# Side-chain chemistry of a minibinder interface with an SRPBCC family protein

The target is a bacterial SRPBCC family protein.

Target sequence: MSIHFEHSILVPQSPDDVFATLDDFSATPKWLERCTGIEKLEPGPNSEGQALRYSYLEHGRAGVMEGRISVREPGRRLSMIYVDKMMQVTVDFRMALHNDGTELTHAVTIEPKTFFARLFSPMLRRQLPKQTVGAMEKLRGYLASISMKA

Starting binder sequence: PLLSEDEADEIEDAIMLAIVYIFLRIVRRLIRRARAVVAENGGENSDAVKYLDYLEDEEDQLLRIIDFYEN

Here is the predicted structure of the unmutated complex.
């Protein structure tokens, strides 16, 4: 019983530039609503298996999910898995060269783990597209803002 | 048909959201009672503390569902 949605956008930035932005976890709160931080739990360069702590704020309540980088292919793909008691969330980004820019595809998969998460999954399923499209539009705006400074 | 597919989905979501708020009210009442028990025992009753932790997790789940849908 998983919930899945993916959405693609075209952006003028190169696949390497898009990847660099997504790979900079310190920048994520600047474009991803409700994210207050992504912390690397071990020092060093980003790599597959890198442990992460995703922090969020909802209804004035702070929360965390434990995660890791599951796929890292510079310029092509970045994927993370985040887990808490309620659900597992897989976040996937794929970049393909499109003219001089990028076709960026973002997929989100939610696997409910608790009674409430499963019971109310129809609401989650109907809202995930809105949340995913909204996040992608925020990312588009962020990419544009940092490109104008370059 | 009296309702479009989108209108039926909106009604279903409104009903589900109302049920979420009912569960939230119940869980919050239980939390208040559990906190009183924990306070009466100075935090030394491990079963009461575990039950309170369980209830607070239930509350958090319901709040996350509300926020995901309303925001």
């Amino acid at each position: 019983m998983s919930i899945h949605f993916e959405h693609s956008i075209l952006v003028p930035q190169s696949p390497d530039d898009v990847f660099a932005t997504l790979d900079d976890f310190s920048a994520t709160p600047k474009w991803l609503e409700r994210c207050t931080g992504i912390e690397k739990l071990e020092p060093g360069p980003n790599s597959e298996g890198q442990a992460l702590r995703y922090s969020y704020l909802e209804h004035g309540r702070a929360g965390v999910m434990e995660g890791r980088i599951s796929v890292r292919e510079p310029g092509r793909r970045l994927s993370m898995i985040y887990v808490d008691k309620m659900m597992q969330v897989t976040v996937d980004f794929r970049m393909a060269l499109h003219n001089d820019g990028t076709e960026l595809t973002h997929a989100v998969t939610i696997e409910p783990k608790t009674f409430f998460a499963r019971l109310f999954s129809p609401m989650l399923r109907r809202q995930l597209p809105k949340q995913t499209v909204g996040a992608m539009e925020k990312l588009r705006g962020y990419l544009a803002s940092i490109s104008m400074k370059a | 048909p009296l309702l479009s597919e989108d209108e039926a989905d909106e009604i279903e979501d409104a009903i589900m959201l109302a049920i979420v708020y009912i569960f939230l009210r119940i869980v919050r009442r239980l939390i208040r009672r559990a906190r009183a028990v924990v306070a009466e025992n100075g935090g030394e009753n491990s079963d009461a503390v575990k039950y309170l932790d369980y209830l607070e997790d239930e509350e958090d789940q319901l709040l996350r569902i509300i926020d995901f849908y309303e925001n």

Every statement about binding rests on a prediction, and the structures, like the outcomes, are computed rather than measured.

## The two helices and their aromatic contacts

For the L62I/D67Y variant, we would expect weaker binding than for the starting design, which remains the current lead. Both edits lie in the binder's second helix. I62 rests against target F116 as leucine does, whereas Y67 stays beside target E58 but gives up the aspartate's salt bridge to target R34 and its contact with H59. Binder M16, L17 and I19 also lose packing, so the cost cannot be assigned to one contact.

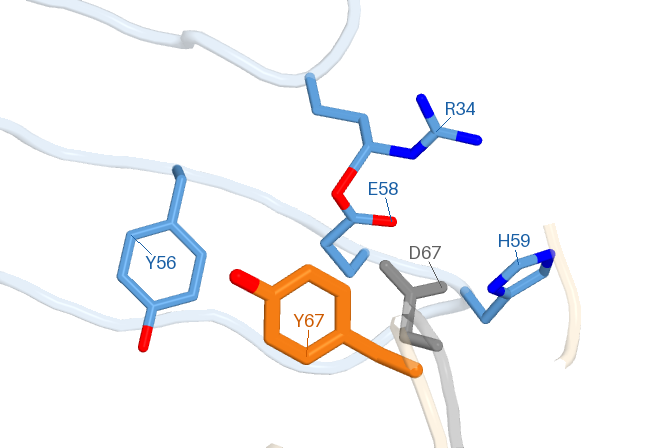
D67Y beside target R34, Y56, E58 and H59, with the old side chain in gray, the new one in orange and target residues in blue. Dashes in these pictures mark polar contacts in a single prediction; only those that persist from model to model count as bonds in the text.

The D9R/F23K variant is predicted to bind the target far worse. In the current lead's first helix, D9 lies against target R126 and F23 against target F116 and F120. The variant cannot be placed reliably on the target. Plausibly, arginine repels R126, or lysine carries an unwelcome charge into the aromatic patch.

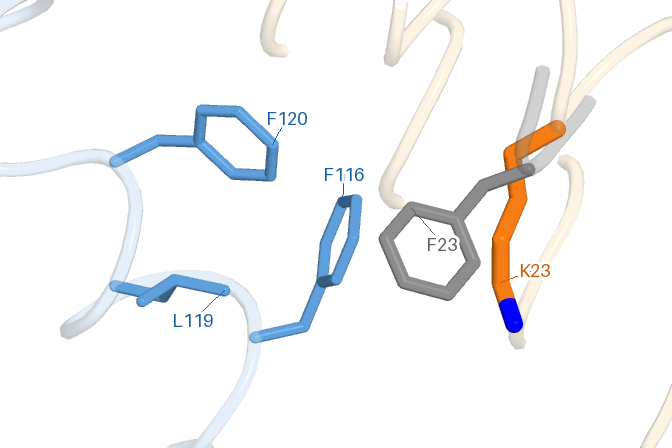
F23K with target F116, L119 and F120.

For the Q61P/F68Y/E70D variant, the predicted affinity declines steeply, and no dependable complex emerges. Binder Q61 ordinarily touches target M86 and hydrogen-bonds to T114, binder F68 sits among target L124, Q127, L128 and Q131, and binder E70 only grazes target H59. Proline removes a hydrogen-bonding side chain and tends to break helices, while tyrosine's hydroxyl may fit poorly among the leucines.

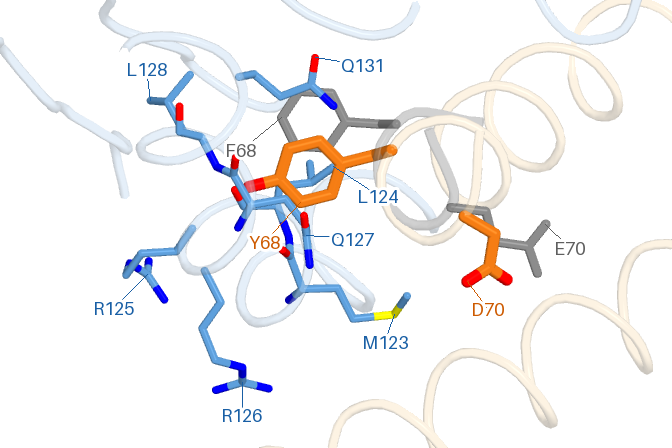
F68Y and E70D, laid onto the earlier design's pose, with target residues including L124, Q127, L128 and Q131.

For the I15K/S46T/F68V variant, we would expect binding to be weaker than the current lead's. Binder positions 15 and 46 make no consistent target contact before or after. V68 still reaches target L124 and Q127 but loses L128 and Q131, including the backbone hydrogen bond, and the first helix loses some contact with target R126 and P122. Valine appears too small for the site, although its effect is not isolated.

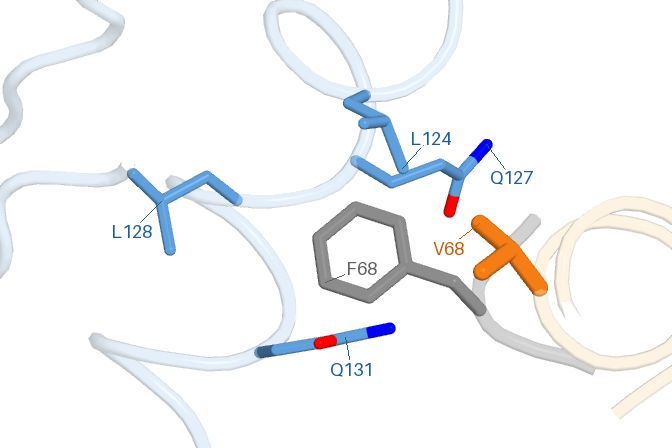
F68V against target L124, Q127, L128 and Q131.

## The polar rim and the end of the second helix

The E58Q/D67R variant is expected to bind about as well as the current lead, and is not retained. Binder Q58 keeps the glutamate's contact with target F116. R67 forfeits the salt bridge to target R34 and trades a like-charged neighbor, target E58, for another, target R61. Elsewhere, binder D57 gains a salt bridge to target K85, while binder R64 loses its hydrogen bond to target Y56. These gains and losses may roughly cancel.

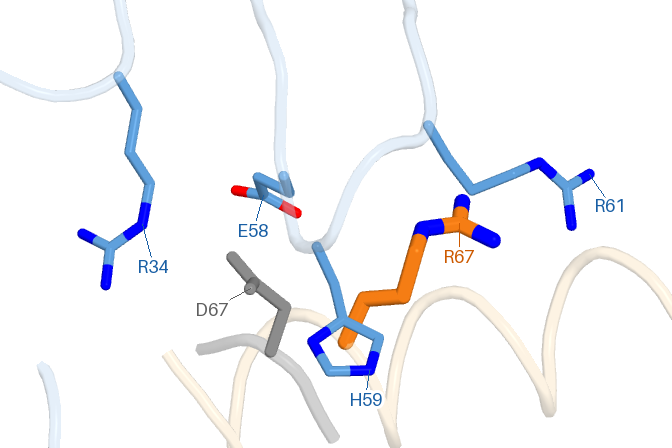
D67R among target R34, E58, H59 and R61.

For the D60N/Y69R variant, the predicted affinity improves, and both edits pass into the current lead. N60 replaces a salt bridge to target R61 with a hydrogen bond. R69 keeps the tyrosine's contact with target M123 but not Q127, and binder L17 loses its packing against M123. These contacts do not explain the gain, though they suggest that neither the acid at 60 nor the ring at 69 is essential.

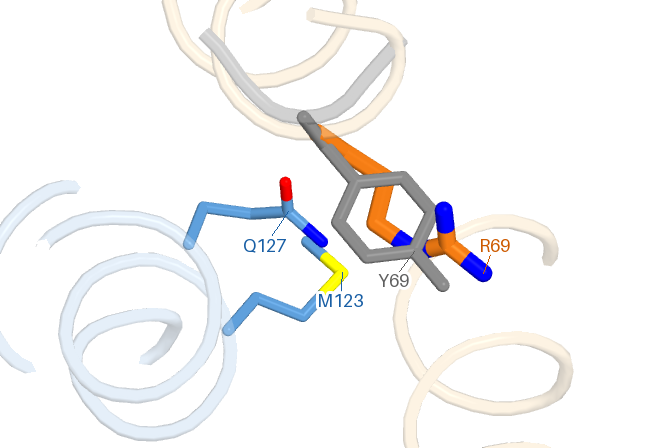
Y69R beside target M123 and Q127.

For the L62K/F68Y/R69Y variant, we would expect much weaker binding. In the current lead, L62 meets target F116, F68 meets target I110, L124, Q127 and Q131, and R69 meets target M123; the variant's binding mode is unresolved. Since the starting design accommodates Y69, the likelier causes are a charge beside target F116 or the added hydroxyl at position 68.

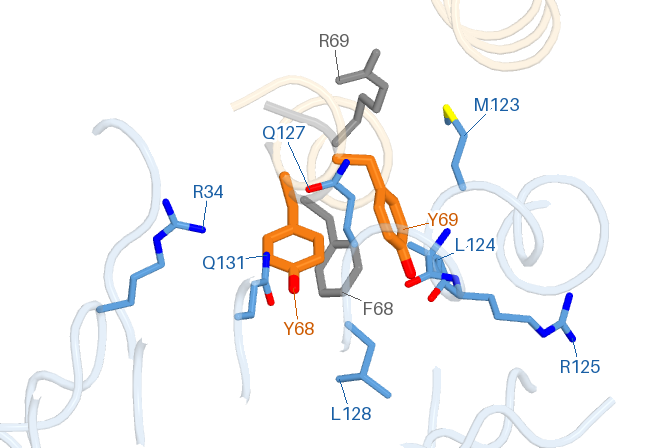
F68Y and R69Y, laid onto the earlier design's pose, near target M123, L124, Q127, L128 and Q131.

## The hydrophobic patch and its borders

The V20T/L63V variant is predicted to bind far worse, and its position on the target is uncertain. Binder V20 normally contacts target F120, and binder L63 lies along target R61. Threonine would set a hydroxyl by the aromatic ring, while valine is shorter than leucine and less favorable in a helix. Either could contribute.

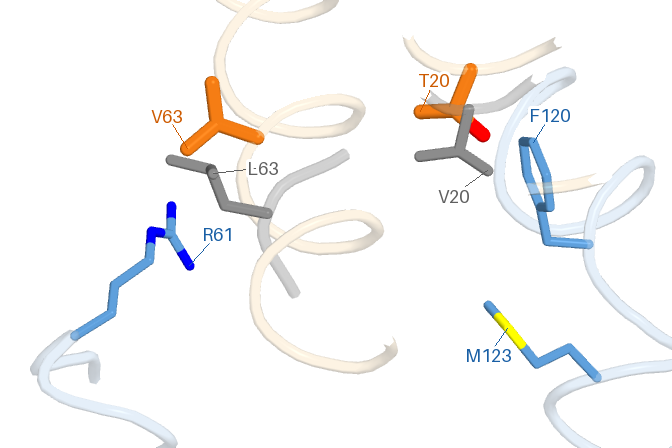
L63V and V20T with target R61, F120 and M123.

For the M16V/L63I variant, the predicted affinity holds steady, leaving the current lead unchanged. V16 keeps target M123 and exchanges P122 for L119, while I63 almost loses target R61. Binder L17, F23 and Q61 gain contacts as binder I19 and V20 lose target F120 and D13 loses packing against target R126. The interface seems to redistribute its packing without net benefit.

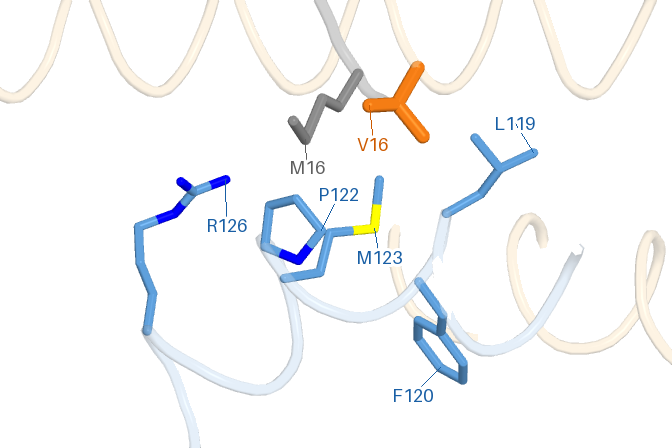
M16V beside target L119, F120, P122, M123 and R126.

For the D9T/Q61W variant, we would expect binding far weaker than the current lead's, with no trustworthy bound arrangement. Threonine removes the acid lying against target R126. Tryptophan replaces a slender amide that touches target M86 and hydrogen-bonds to T114, and its rigid ring system may be too bulky for that space.

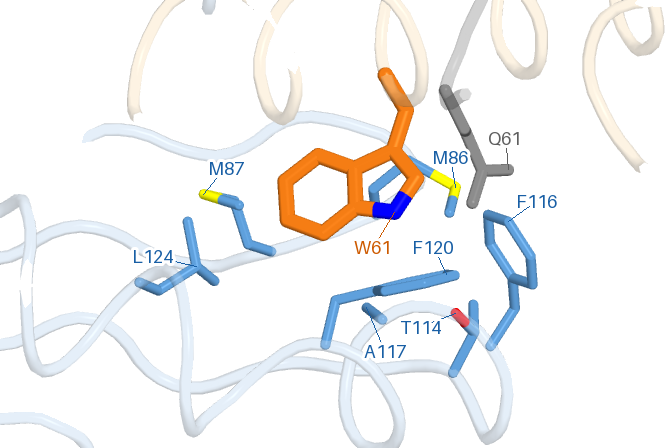
Q61W with surrounding target residues, including M86, T114, F116 and F120.

The F23I/L62I/R69L variant is expected to bind far worse. In the current lead, F23 spans target F116, L119 and F120, L62 adjoins F116, and R69 touches target M123. The new contacts cannot be modelled reliably, but all the replacements are nonpolar, which suggests that this surface requires particular shapes as well as hydrophobicity.

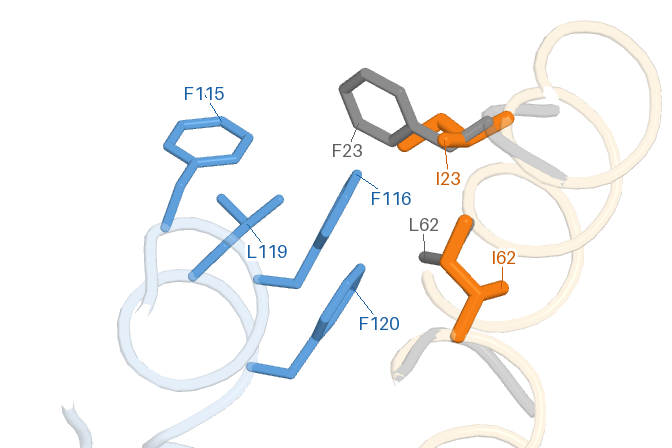
F23I and L62I beside target F115, F116, L119 and F120.

For the M16L/D57I variant, the computed affinity falls sharply, and no convincing complex forms. Binder M16 ordinarily lies over target P122 and M123, whereas binder D57 scarcely reaches target K85. These contacts leave so large a loss unexplained, particularly as position 16 accepts valine in the M16V/L63I variant.

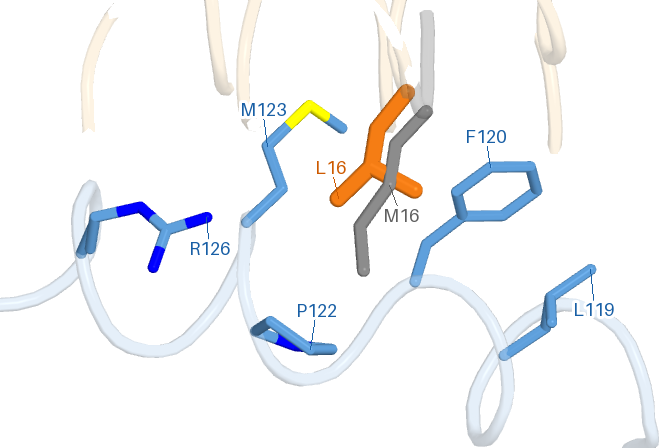
M16L near target L119, F120, P122, M123 and R126.

For the L63F/F68E variant, we would expect binding to be far weaker. Its placement is undetermined, but glutamate would bring a charge to the site where binder F68 contacts target I110 and L124, and withdrawing a carboxylate from water is costly. The larger ring at binder position 63 might also crowd target R61.

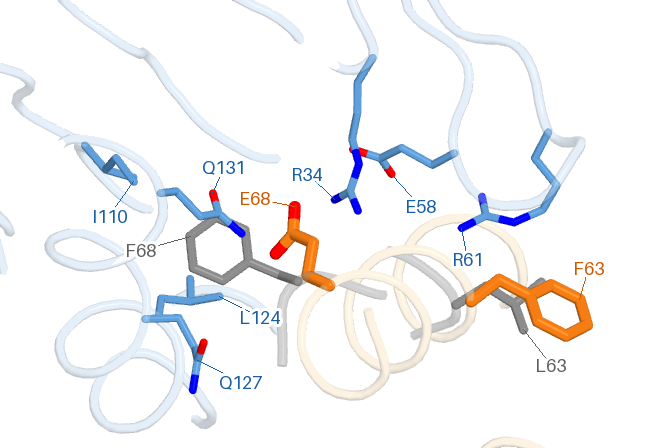
F68E and L63F, laid onto the earlier design's pose, with target residues including R61, I110, L124 and Q131.

## The face of the first helix

The E5K/I19L variant is predicted to bind better, and it becomes the current lead. Binder position 5 has no persistent target contact with either residue, and L19 lies against target F120 just as isoleucine does. The contacts therefore offer no clear explanation. Leucine's greater helix propensity or the reduced negative charge of the binder may help.

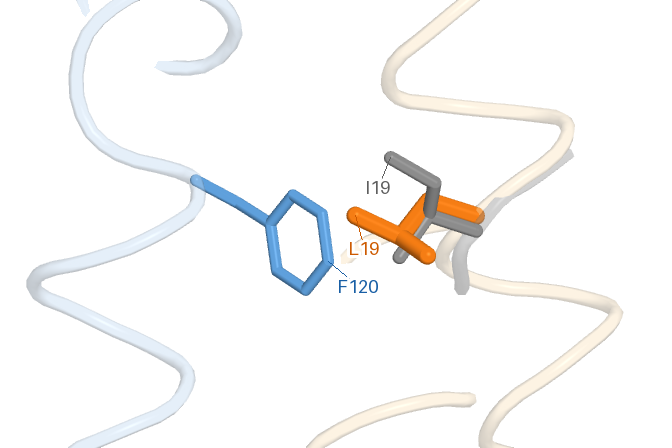
I19L against target F120.

For the L17M/V20A/E58Q variant, the predicted affinity improves, and all three edits are carried forward. M17 settles against target M123, which leucine only brushes. A20 retains target F120 and Q58 retains target F116, while binder F68 loses target I110. Methionine's flexible reach and alanine's small, helix-favoring side chain may seat the first helix better, but their contributions cannot be separated.

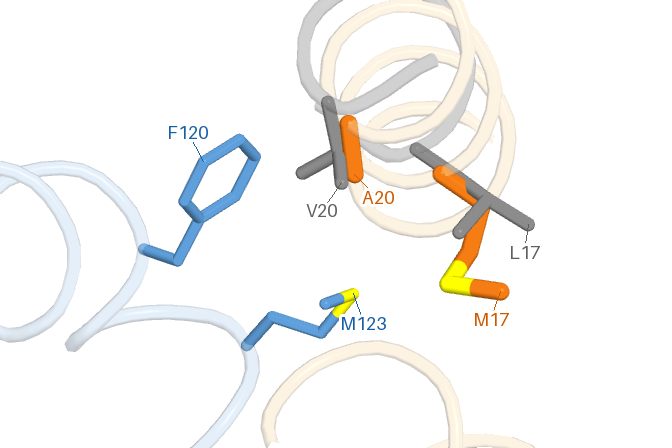
V20A and L17M beside target F120 and M123.

For the A20Y/R69K variant, we would expect binding to be weaker than the current lead's. Y20 still contacts target F120, and K69 keeps target M123 and Q127. However, binder M16 and F23 lose F120 and binder D13 loses M123, while binder F23, V27 and L62 find new aromatic partners. The bulky tyrosine may displace its neighbors into a less favorable arrangement.

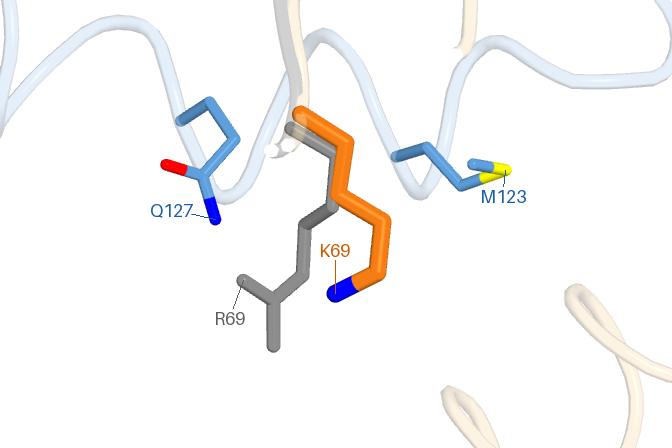
R69K with target M123 and Q127.

The E12Q/D13E/A20E variant is predicted to bind worse. Q12 makes a hydrogen bond to target R126 in place of a salt bridge, and E13 keeps its bridge to R126 but loses target M123. E20 puts a carboxylate against target F120. Binder D9 also releases R126 and M16 leaves target P122, although binder I65 and F68 gain packing. Both the depleted acidic cluster and the charge on a nonpolar surface are plausible costs.

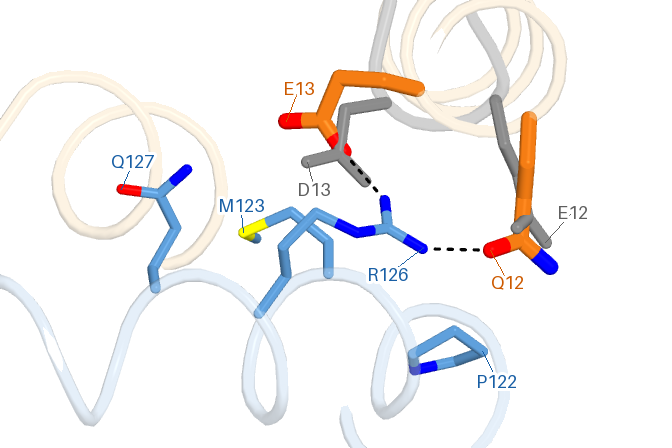
D13E and E12Q near target P122, M123, R126 and Q127.

## The polar network around binder Q61 and R64

For the Q61K/E70K variant, the modelled affinity declines greatly. K61 still touches target M86 and T114 but lacks the hydrogen bond to T114, and K70 rests against target H59, which glutamate hardly reaches. Binder R64 loses its salt bridge to target E58, and binder D67 switches from target R34 to R61. The polar network appears to suffer even though packing at position 61 survives.

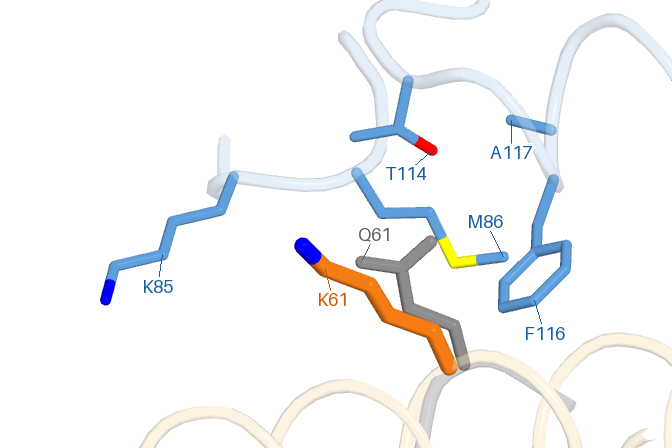
Q61K among target K85, M86, T114, F116 and A117.

For the D13P/L63R/R64A variant, we would expect much weaker binding, and no reliable complex is obtained. In the current lead, R64 forms salt bridges with target E58 and D84, hydrogen-bonds to Y56 and lies against M86, a set of interactions alanine cannot supply. Proline removes binder D13's bridge to target R126 and may distort the first helix, while R63 would face the like-charged target R61. Any of these could account for the loss.

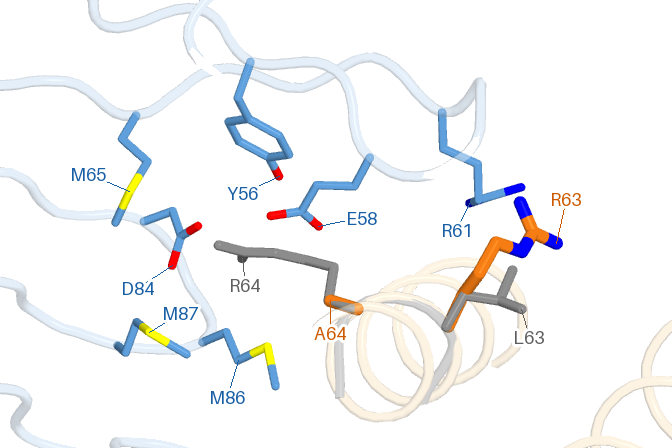
R64A and L63R, laid onto the earlier design's pose, with target residues including Y56, E58, R61, D84 and M86.

## The interface as a whole

The best design overall carries E5K, L17M, I19L, V20A, E58Q, D60N and Y69R, and is predicted to bind far better than the starting design.

Final binder sequence: PLLSKDEADEIEDAIMMALAYIFLRIVRRLIRRARAVVAENGGENSDAVKYLDYLEDQENQLLRIIDFREN

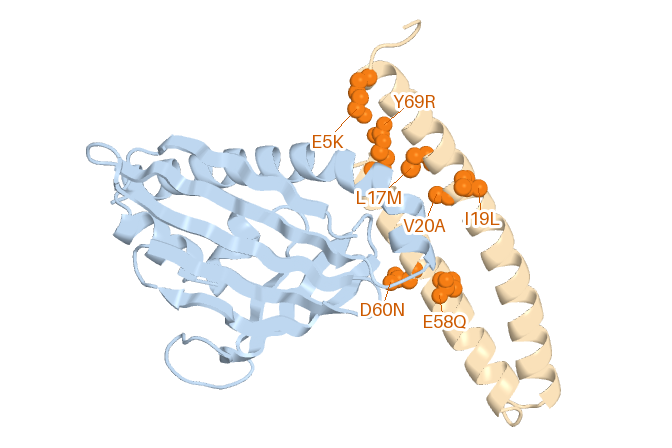
The final complex, with the target in pale blue, the binder in pale orange and side chains that differ from the start as orange spheres.

The predictions favor a binder whose two helices cover target F116, F120 and M123 with closely fitted nonpolar side chains. Binder M16, F23, L62 and I65 supply much of this surface, and F68 extends it to target L124 and L128. Every variant that replaces either phenylalanine fares worse, although always alongside other edits. The favored combinations also place methionine at 17, leucine at 19 and a small alanine at 20.

Around this core, the predictions favor specific polar partners: acids at binder 9, 12 and 13 for target R126, glutamine at 61 for target T114, and arginine at 64 for target Y56, E58 and D84. The rim is more permissive, accepting neutral amides at binder 58 and 60, aspartate or arginine at 67, and arginine at 69. With the caution that grouped edits require, the predictions argue against charges facing the hydrophobic patch, a bulky residue at 20, replacement of F23, Q61, L62, R64 or F68, and proline within either helix.